Student: The site on this DUF7674 domain-containing protein from Gammaproteobacteria mixes aromatic rings with charges of both signs, spread over helices and loops. How can a nanobody cover the rings while satisfying the charges?

The target is: MCESRDKFCEDVKAKFPQVKEMVEIEYQKRWADYDEKFYSYTWFEALANAINGEMQKSTDPIKYVDLFDFIRYSYLTGTDDIKQTVDVAFVENLFWLISADKARPYWSVLPETLKDLYVKFHRRTPL

The starting nanobody is: EVQLLESGGGEVQPGGSLRLSCAASGFTLEFRRMSWYRQAPGKQREWVSEIKFGGRIKYAESVKGRFTISRDNAKNTLYLQMSSLRAEDTAVYYCAKAPGSFYPGEAAHWGQGTLVTVKP

The predicted pose of the binder on its target:
């Protein structure tokens, strides 16, 4: 069980090394600013950006089904800071600037728990 | 529904100060990346400052040491305290909420703007 945001981040990296590599590229692009400290919350923002990039490229979402299920599990069982990270850093930022056609395959495999968070904030689906 | 409403603009003398406010509704400011932008007449909108999760703050080089971004979570309001104002600071100032994009100019939600005029 993930007890903290940093541990949650390390668990995702350990379970999904190809996701880790993809997100690292996105994280470094964003934080090539003056504050080079690592922030696990921001890593999850970068994860959403990276997944959005995969949607834009029409990468088959089957690649990420296990990742989404782990995030769902972590939300349901985690502490308040993990729930907040999933909700606000990750889910809220999914589908940004993604057309309905590119979003549809990812939305269709996204767990209901995560869909509910998205709709609660955005008051619409991304389709 | 996300709404952002700027206020506090006006006319000031060079060297003067103003505090801009951005009242947010439809979401909690505390956890989101919030930014100030400005647009002078005939120029592109430019990024001024942002505040991120954990209170991490960044400023454009042109305003470092003169402008201070902050937020009041109880009032769900973002602030920009401007001091040592110069003629080049004359612009419409916008409050913005950015989603998963981290690059300037890619905000998801914008306010209407508030005009700051620094008189000669």

Tutor: Comparing variants gives us clues. All structures and binding outcomes here are computed, not measured. Numbering runs sequentially along each chain and follows no antibody scheme.

Student: How is P99A, in the binder's CDR3, expected to compare with the start?

Tutor: Likely comparable. Alanine rests against target Trp96 as proline does, and adds a backbone hydrogen bond to it. Target Arg30 gains contact with binder Tyr103 and escapes the like charge of binder Lys52, but loses its salt bridge to binder Glu50. These shifts may cancel. The start remains the current lead.

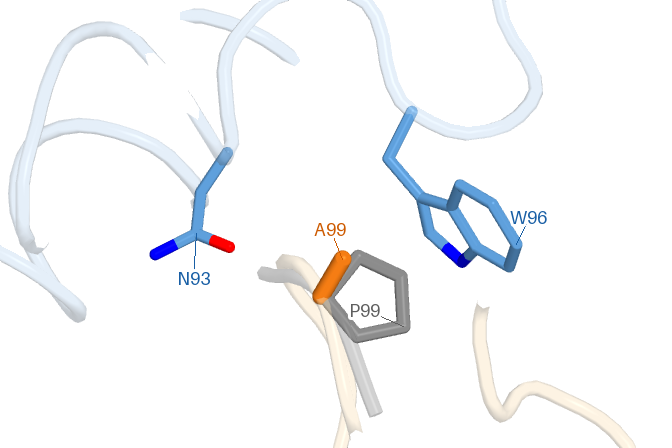
P99A is shown with the old side chain gray, the new one orange, and target Asn93 and Trp96 blue. Each close-up shows one of several predicted models, with close polar atoms joined by dashes; the discussion ignores those that don't recur across predictions.

Student: Should R32L with R56M increase affinity?

Tutor: No, a large decrease is expected. In the current lead, CDR1's Arg32 lies against target Val88 and pairs with Glu92, while CDR2's Arg56 meets target Tyr39 and hydrogen-bonds to Thr42. Hydrophobic replacements cannot supply those polar bonds, which may explain the loss, but the variant has no reliable modelled pose.

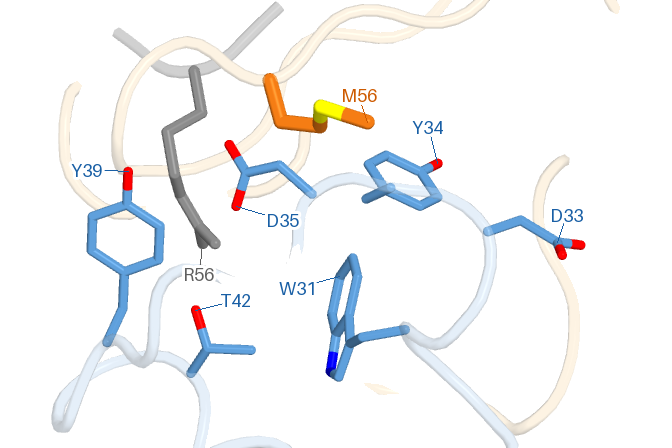
R56M is shown near target Asp33, Tyr39 and Thr42.

Student: Does binding go down after P99G with F102Y?

Tutor: No, it is predicted to go up, and both changes enter the current lead. Binder Gly99 only grazes target Asn93 and Trp96. Binder Tyr102 just brushes target Arg30 and Trp31, giving up phenylalanine's broader packing and backbone hydrogen bond. Target Arg30 also loses its unfavorable closeness to binder Arg33 and Lys52, along with the bridge to Glu50. These sparser contacts do not readily explain the gain.

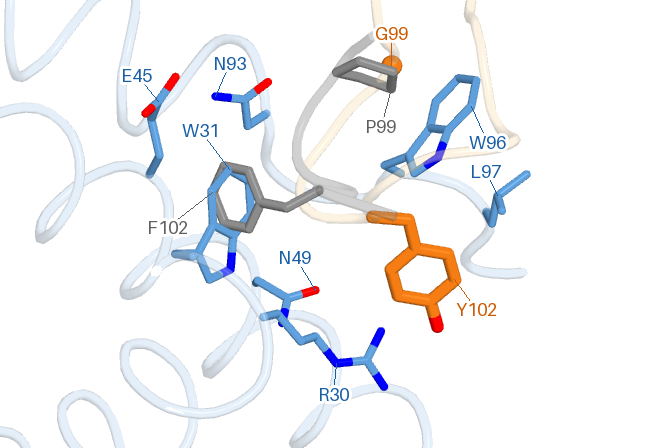
P99G and F102Y are shown with target Arg30, Trp31, Asn93 and Trp96.

Student: Would G99A outcompete the current lead?

Tutor: No, it is predicted to lose. Alanine restores packing against target Trp96, and binder Gly100 gains a backbone hydrogen bond to target Asn93. Both look helpful, so the contacts leave this loss unexplained.

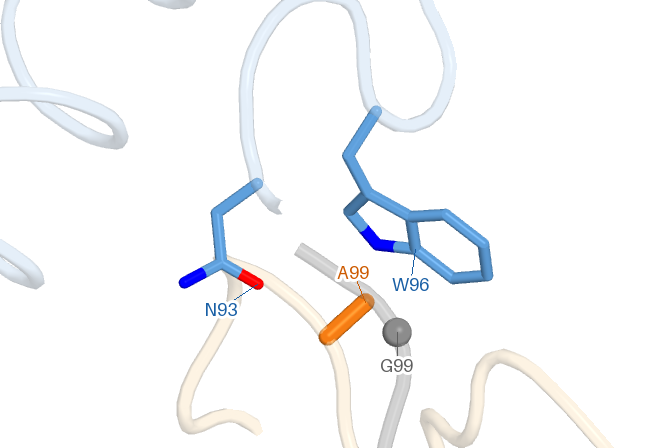
G99A is shown beside target Asn93 and Trp96.

Student: How would you categorise R32K with R33D?

Tutor: Strongly affinity-reducing, by prediction. Lysine keeps the charge of binder Arg32 but lacks its forked guanidinium group for pairing with target Glu92. Aspartate puts a short acid where binder Arg33 leans on target Trp31. Either could hurt, and no trustworthy pose emerges to clarify matters.

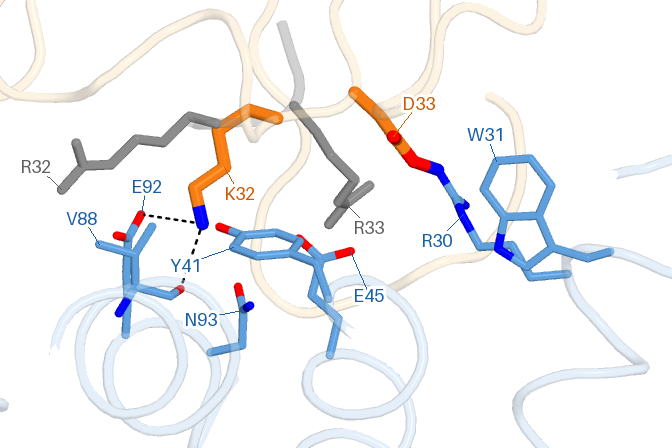
R32K and R33D are shown with target Trp31, Val88 and Glu92.

Student: What is the expected result of G99M with G100M?

Tutor: Binding is likely impaired. The binder's glycines make only faint contact, whereas Met99 presses on target Asn93 and Trp96, and Met100 on target Trp31 and Glu45. The added packing may cost CDR3 a favorable shape, though neither change is isolated.

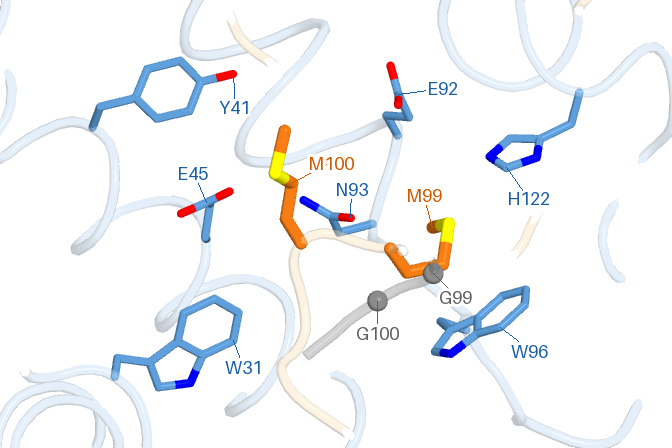
G99M and G100M are shown near target Trp31, Glu45, Asn93 and Trp96, with the old binder laid onto the new pose.

Student: Is R33K with R56N expected to raise affinity?

Tutor: No, a steep fall is expected. Binder Lys33 scarcely reaches target Trp31, where arginine packs. Binder Asn56 hydrogen-bonds to target Glu36, but forfeits arginine's hold on the target: the Asp33 salt bridge, Tyr39 packing and Thr42 hydrogen bond. Arginine's reach and flat charged tip may suit these aromatic and polar neighbors.

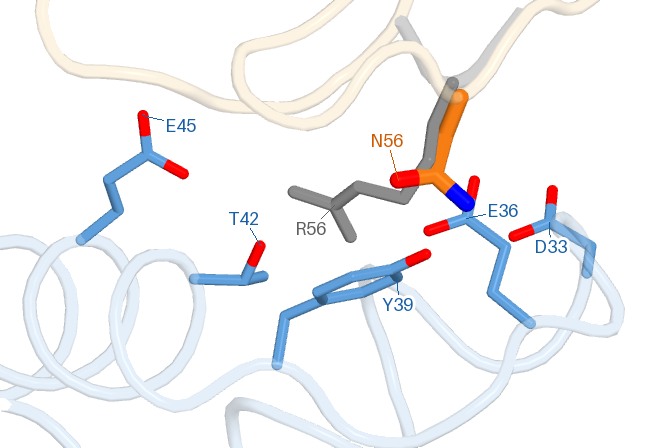
R56N is shown with target Asp33, Glu36, Tyr39 and Thr42.

Student: Does G99L weaken binding?

Tutor: No, predicted binding strengthens, and Leu99 joins the current lead. Where glycine hardly touches, leucine fits against target Glu92, Trp96 and His122 and makes a backbone hydrogen bond to Trp96. Binder Gly100 regains its backbone bond to target Asn93. Alanine restores that bond too and still loses, so leucine's wider reach is the likelier explanation.

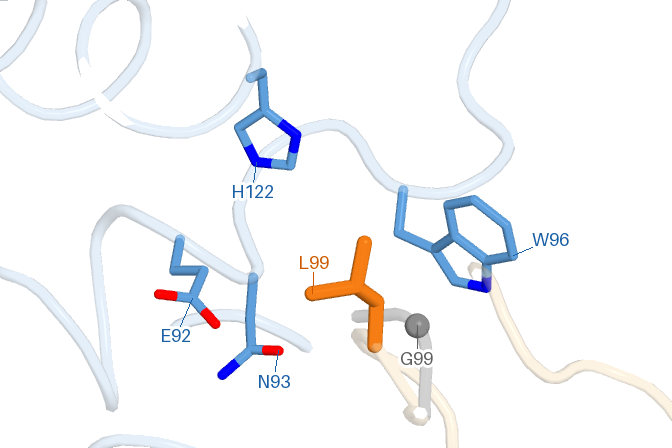
G99L is shown among target Glu92, Asn93, Trp96 and His122.

Student: Would R56Y beat the current lead for the target?

Tutor: No, it is expected to lose badly. Tyrosine keeps contact with target Tyr39 and adds Asp35, but the hydrogen bond to Thr42 disappears. Elsewhere, binder Lys52 meets target Trp31, while binder Lys97 leaves target Phe121. This single change suggests that aromatic packing cannot replace arginine's charge and hydrogen bonding here.

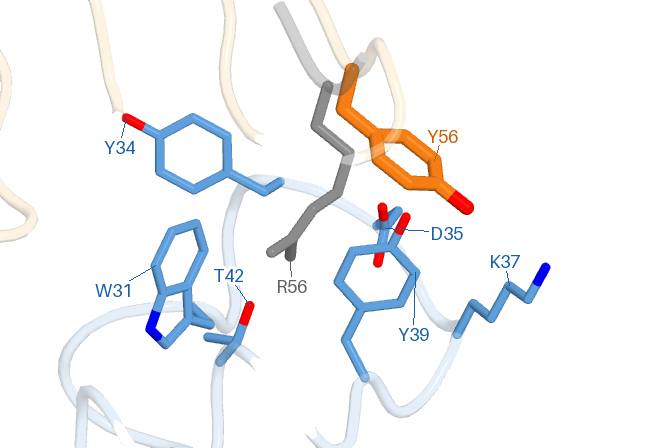
R56Y is shown beside target Asp35, Tyr39 and Thr42.

Student: Which category fits R32Y with F53I?

Tutor: Sharply affinity-reducing, as computed. Tyrosine cannot reproduce binder Arg32's salt bridge with target Glu92, and isoleucine removes the CDR2 ring that lies against target Arg5 and Tyr41. Both losses are plausible causes, but the variant cannot be placed with confidence.

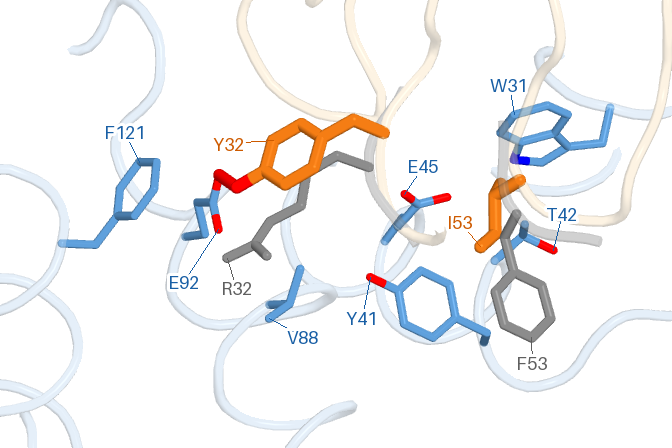
R32Y and F53I are shown with target Tyr41, Val88 and Glu92.

Student: How should S101L with A108R compare with the current lead?

Tutor: Predicted binding is much impaired. Binder Leu101 trades serine's backbone hydrogen bond to target Asn49 for packing against Glu45 and Asn49. Binder Arg108 contacts target Trp96, as alanine does. The disturbance seems to spread: binder Arg33 leaves target Trp31, and binder Leu99 loses its contact with target Glu92 and its backbone bond to Trp96.

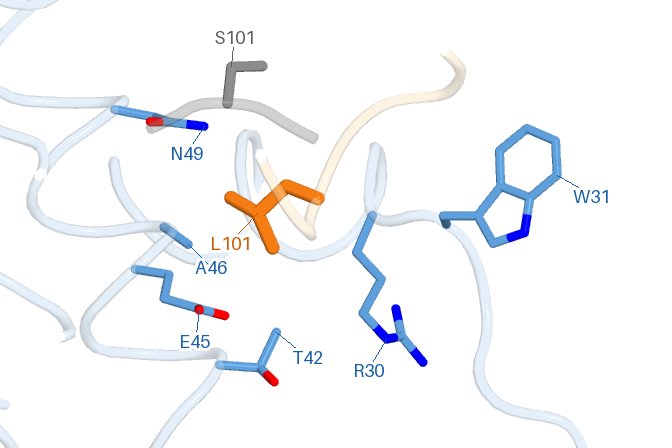
S101L is shown near target Glu45 and Asn49, with the old binder laid onto the new pose.

Student: Should K97M with L99H increase affinity?

Tutor: No, a large drop is expected. Binder His99 keeps leucine's contacts with target Glu92 and Trp96, exchanges His122 for Asn93, and hydrogen-bonds to the Glu92 backbone. Binder Met97, however, only skims target Glu92 and Phe121, where lysine provides a salt bridge and packing. The missing charge pair is a reasonable suspect, though histidine may contribute.

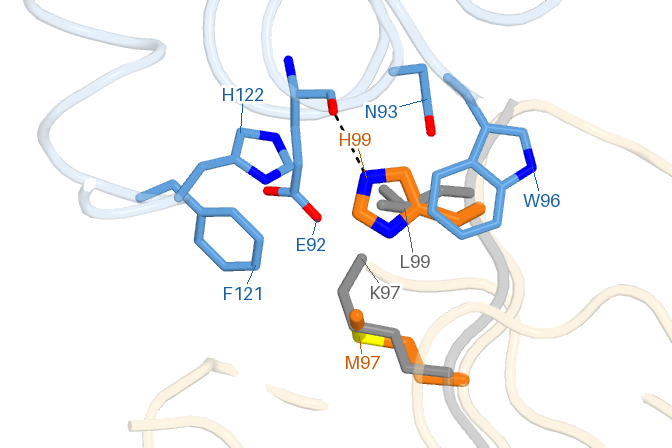
K97M and L99H are shown with target Glu92, Trp96 and Phe121.

Student: Does binding fall with F31Y and A107I?

Tutor: Yes, it is predicted to fall a long way. Binder Phe31 sits against target Tyr41 and Gln84, with a backbone hydrogen bond to Tyr41, while binder Ala107 lightly touches target Trp96. The added hydroxyl or the branched bulk might fit poorly, but without a dependable pose the cause stays open.

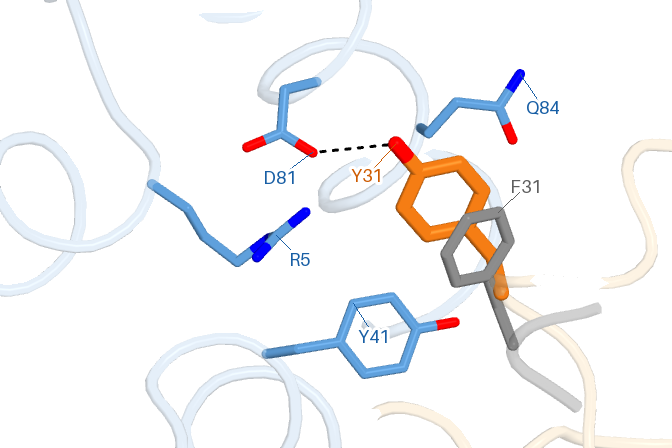
F31Y is shown near target Tyr41 and Gln84.

Student: Would F31P with L99G outcompete the current lead?

Tutor: Yes, it is predicted to, and both changes are kept. Binder Pro31 loses the backbone bond to target Tyr41 but nestles against Tyr41, Gln84 and now Val88. Binder Gly99 surrenders leucine's packing and backbone bond, and Gly100 loses its bond to target Asn93, while binder Ser101 gains one to target Trp96. This variant differs from the earlier P99G and F102Y lead only by Pro31, which points to proline, perhaps through a snugger, stiffer CDR1.

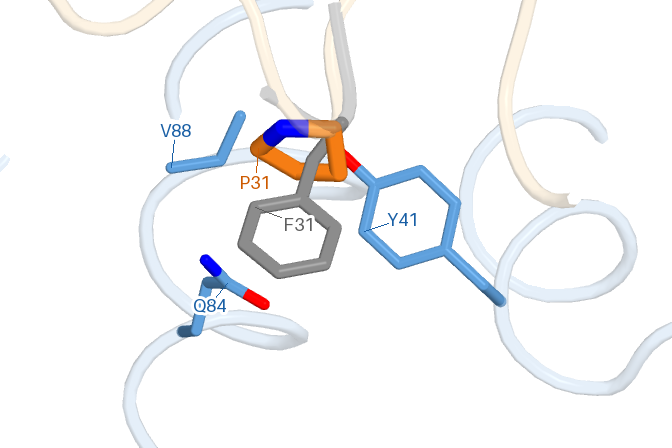
F31P is shown with target Tyr41, Gln84 and Val88.

Student: Is G100Y affinity-enhancing, reducing or neutral?

Tutor: Strongly reducing, in the prediction. Glycine only brushes the target, whereas tyrosine lies against target Asn93, Trp96 and His122. Binder Ser101 loses its hydrogen bond to Trp96, so the ring may disrupt a loop arrangement that glycine permits. Gly100 stays.

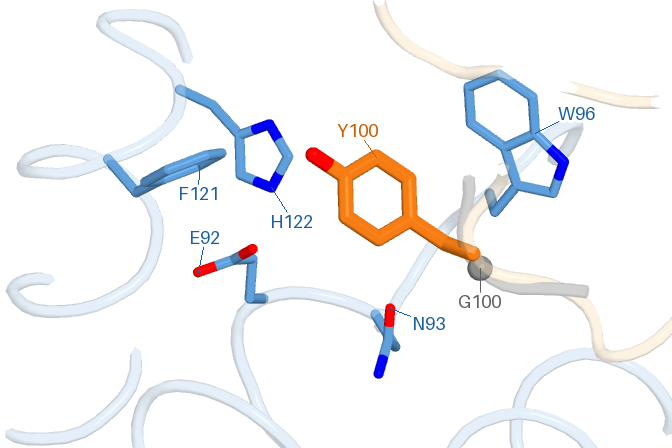
G100Y is shown beside target Asn93, Trp96 and His122.

Student: Which design comes out best overall?

Tutor: The one carrying F31P, P99G and F102Y. It is predicted to bind far better than the start, with a confidently modelled interface.

Its sequence is: EVQLLESGGGEVQPGGSLRLSCAASGFTLEPRRMSWYRQAPGKQREWVSEIKFGGRIKYAESVKGRFTISRDNAKNTLYLQMSSLRAEDTAVYYCAKAGGSYYPGEAAHWGQGTLVTVKP

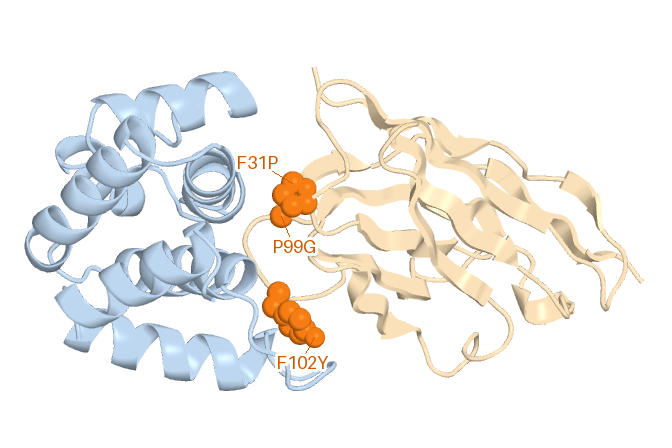
The final complex is shown with the target pale blue, the binder pale orange, and side chains that differ from the start as orange spheres.

Student: What does this target want from a binder?

Tutor: The predictions favor long, positively charged side chains that both pack and make polar bonds. Binder Arg32 and Lys97 pair with target Glu92, binder Lys58 with target Asp33, and binder Arg33 rests on target Trp31. Binder Arg56, at target Tyr39 and Thr42, has the clearest support, because replacing it alone is very costly.

Around these, they favor compact Pro31 against target Tyr41, Gln84 and Val88, aromatic Phe53 against target Arg5, Tyr39 and Tyr41, and the binder's Tyr102 and Tyr103 beside target Arg30. Near target Trp96, the best design keeps small residues: Gly100, Ser101 and Ala108. Binder position 99 follows no simple size rule, since leucine beats glycine and glycine beats alanine.

The predictions argue against stripping the binder's charged contacts or putting bulk at position 100, even when the replacement makes new contacts of its own.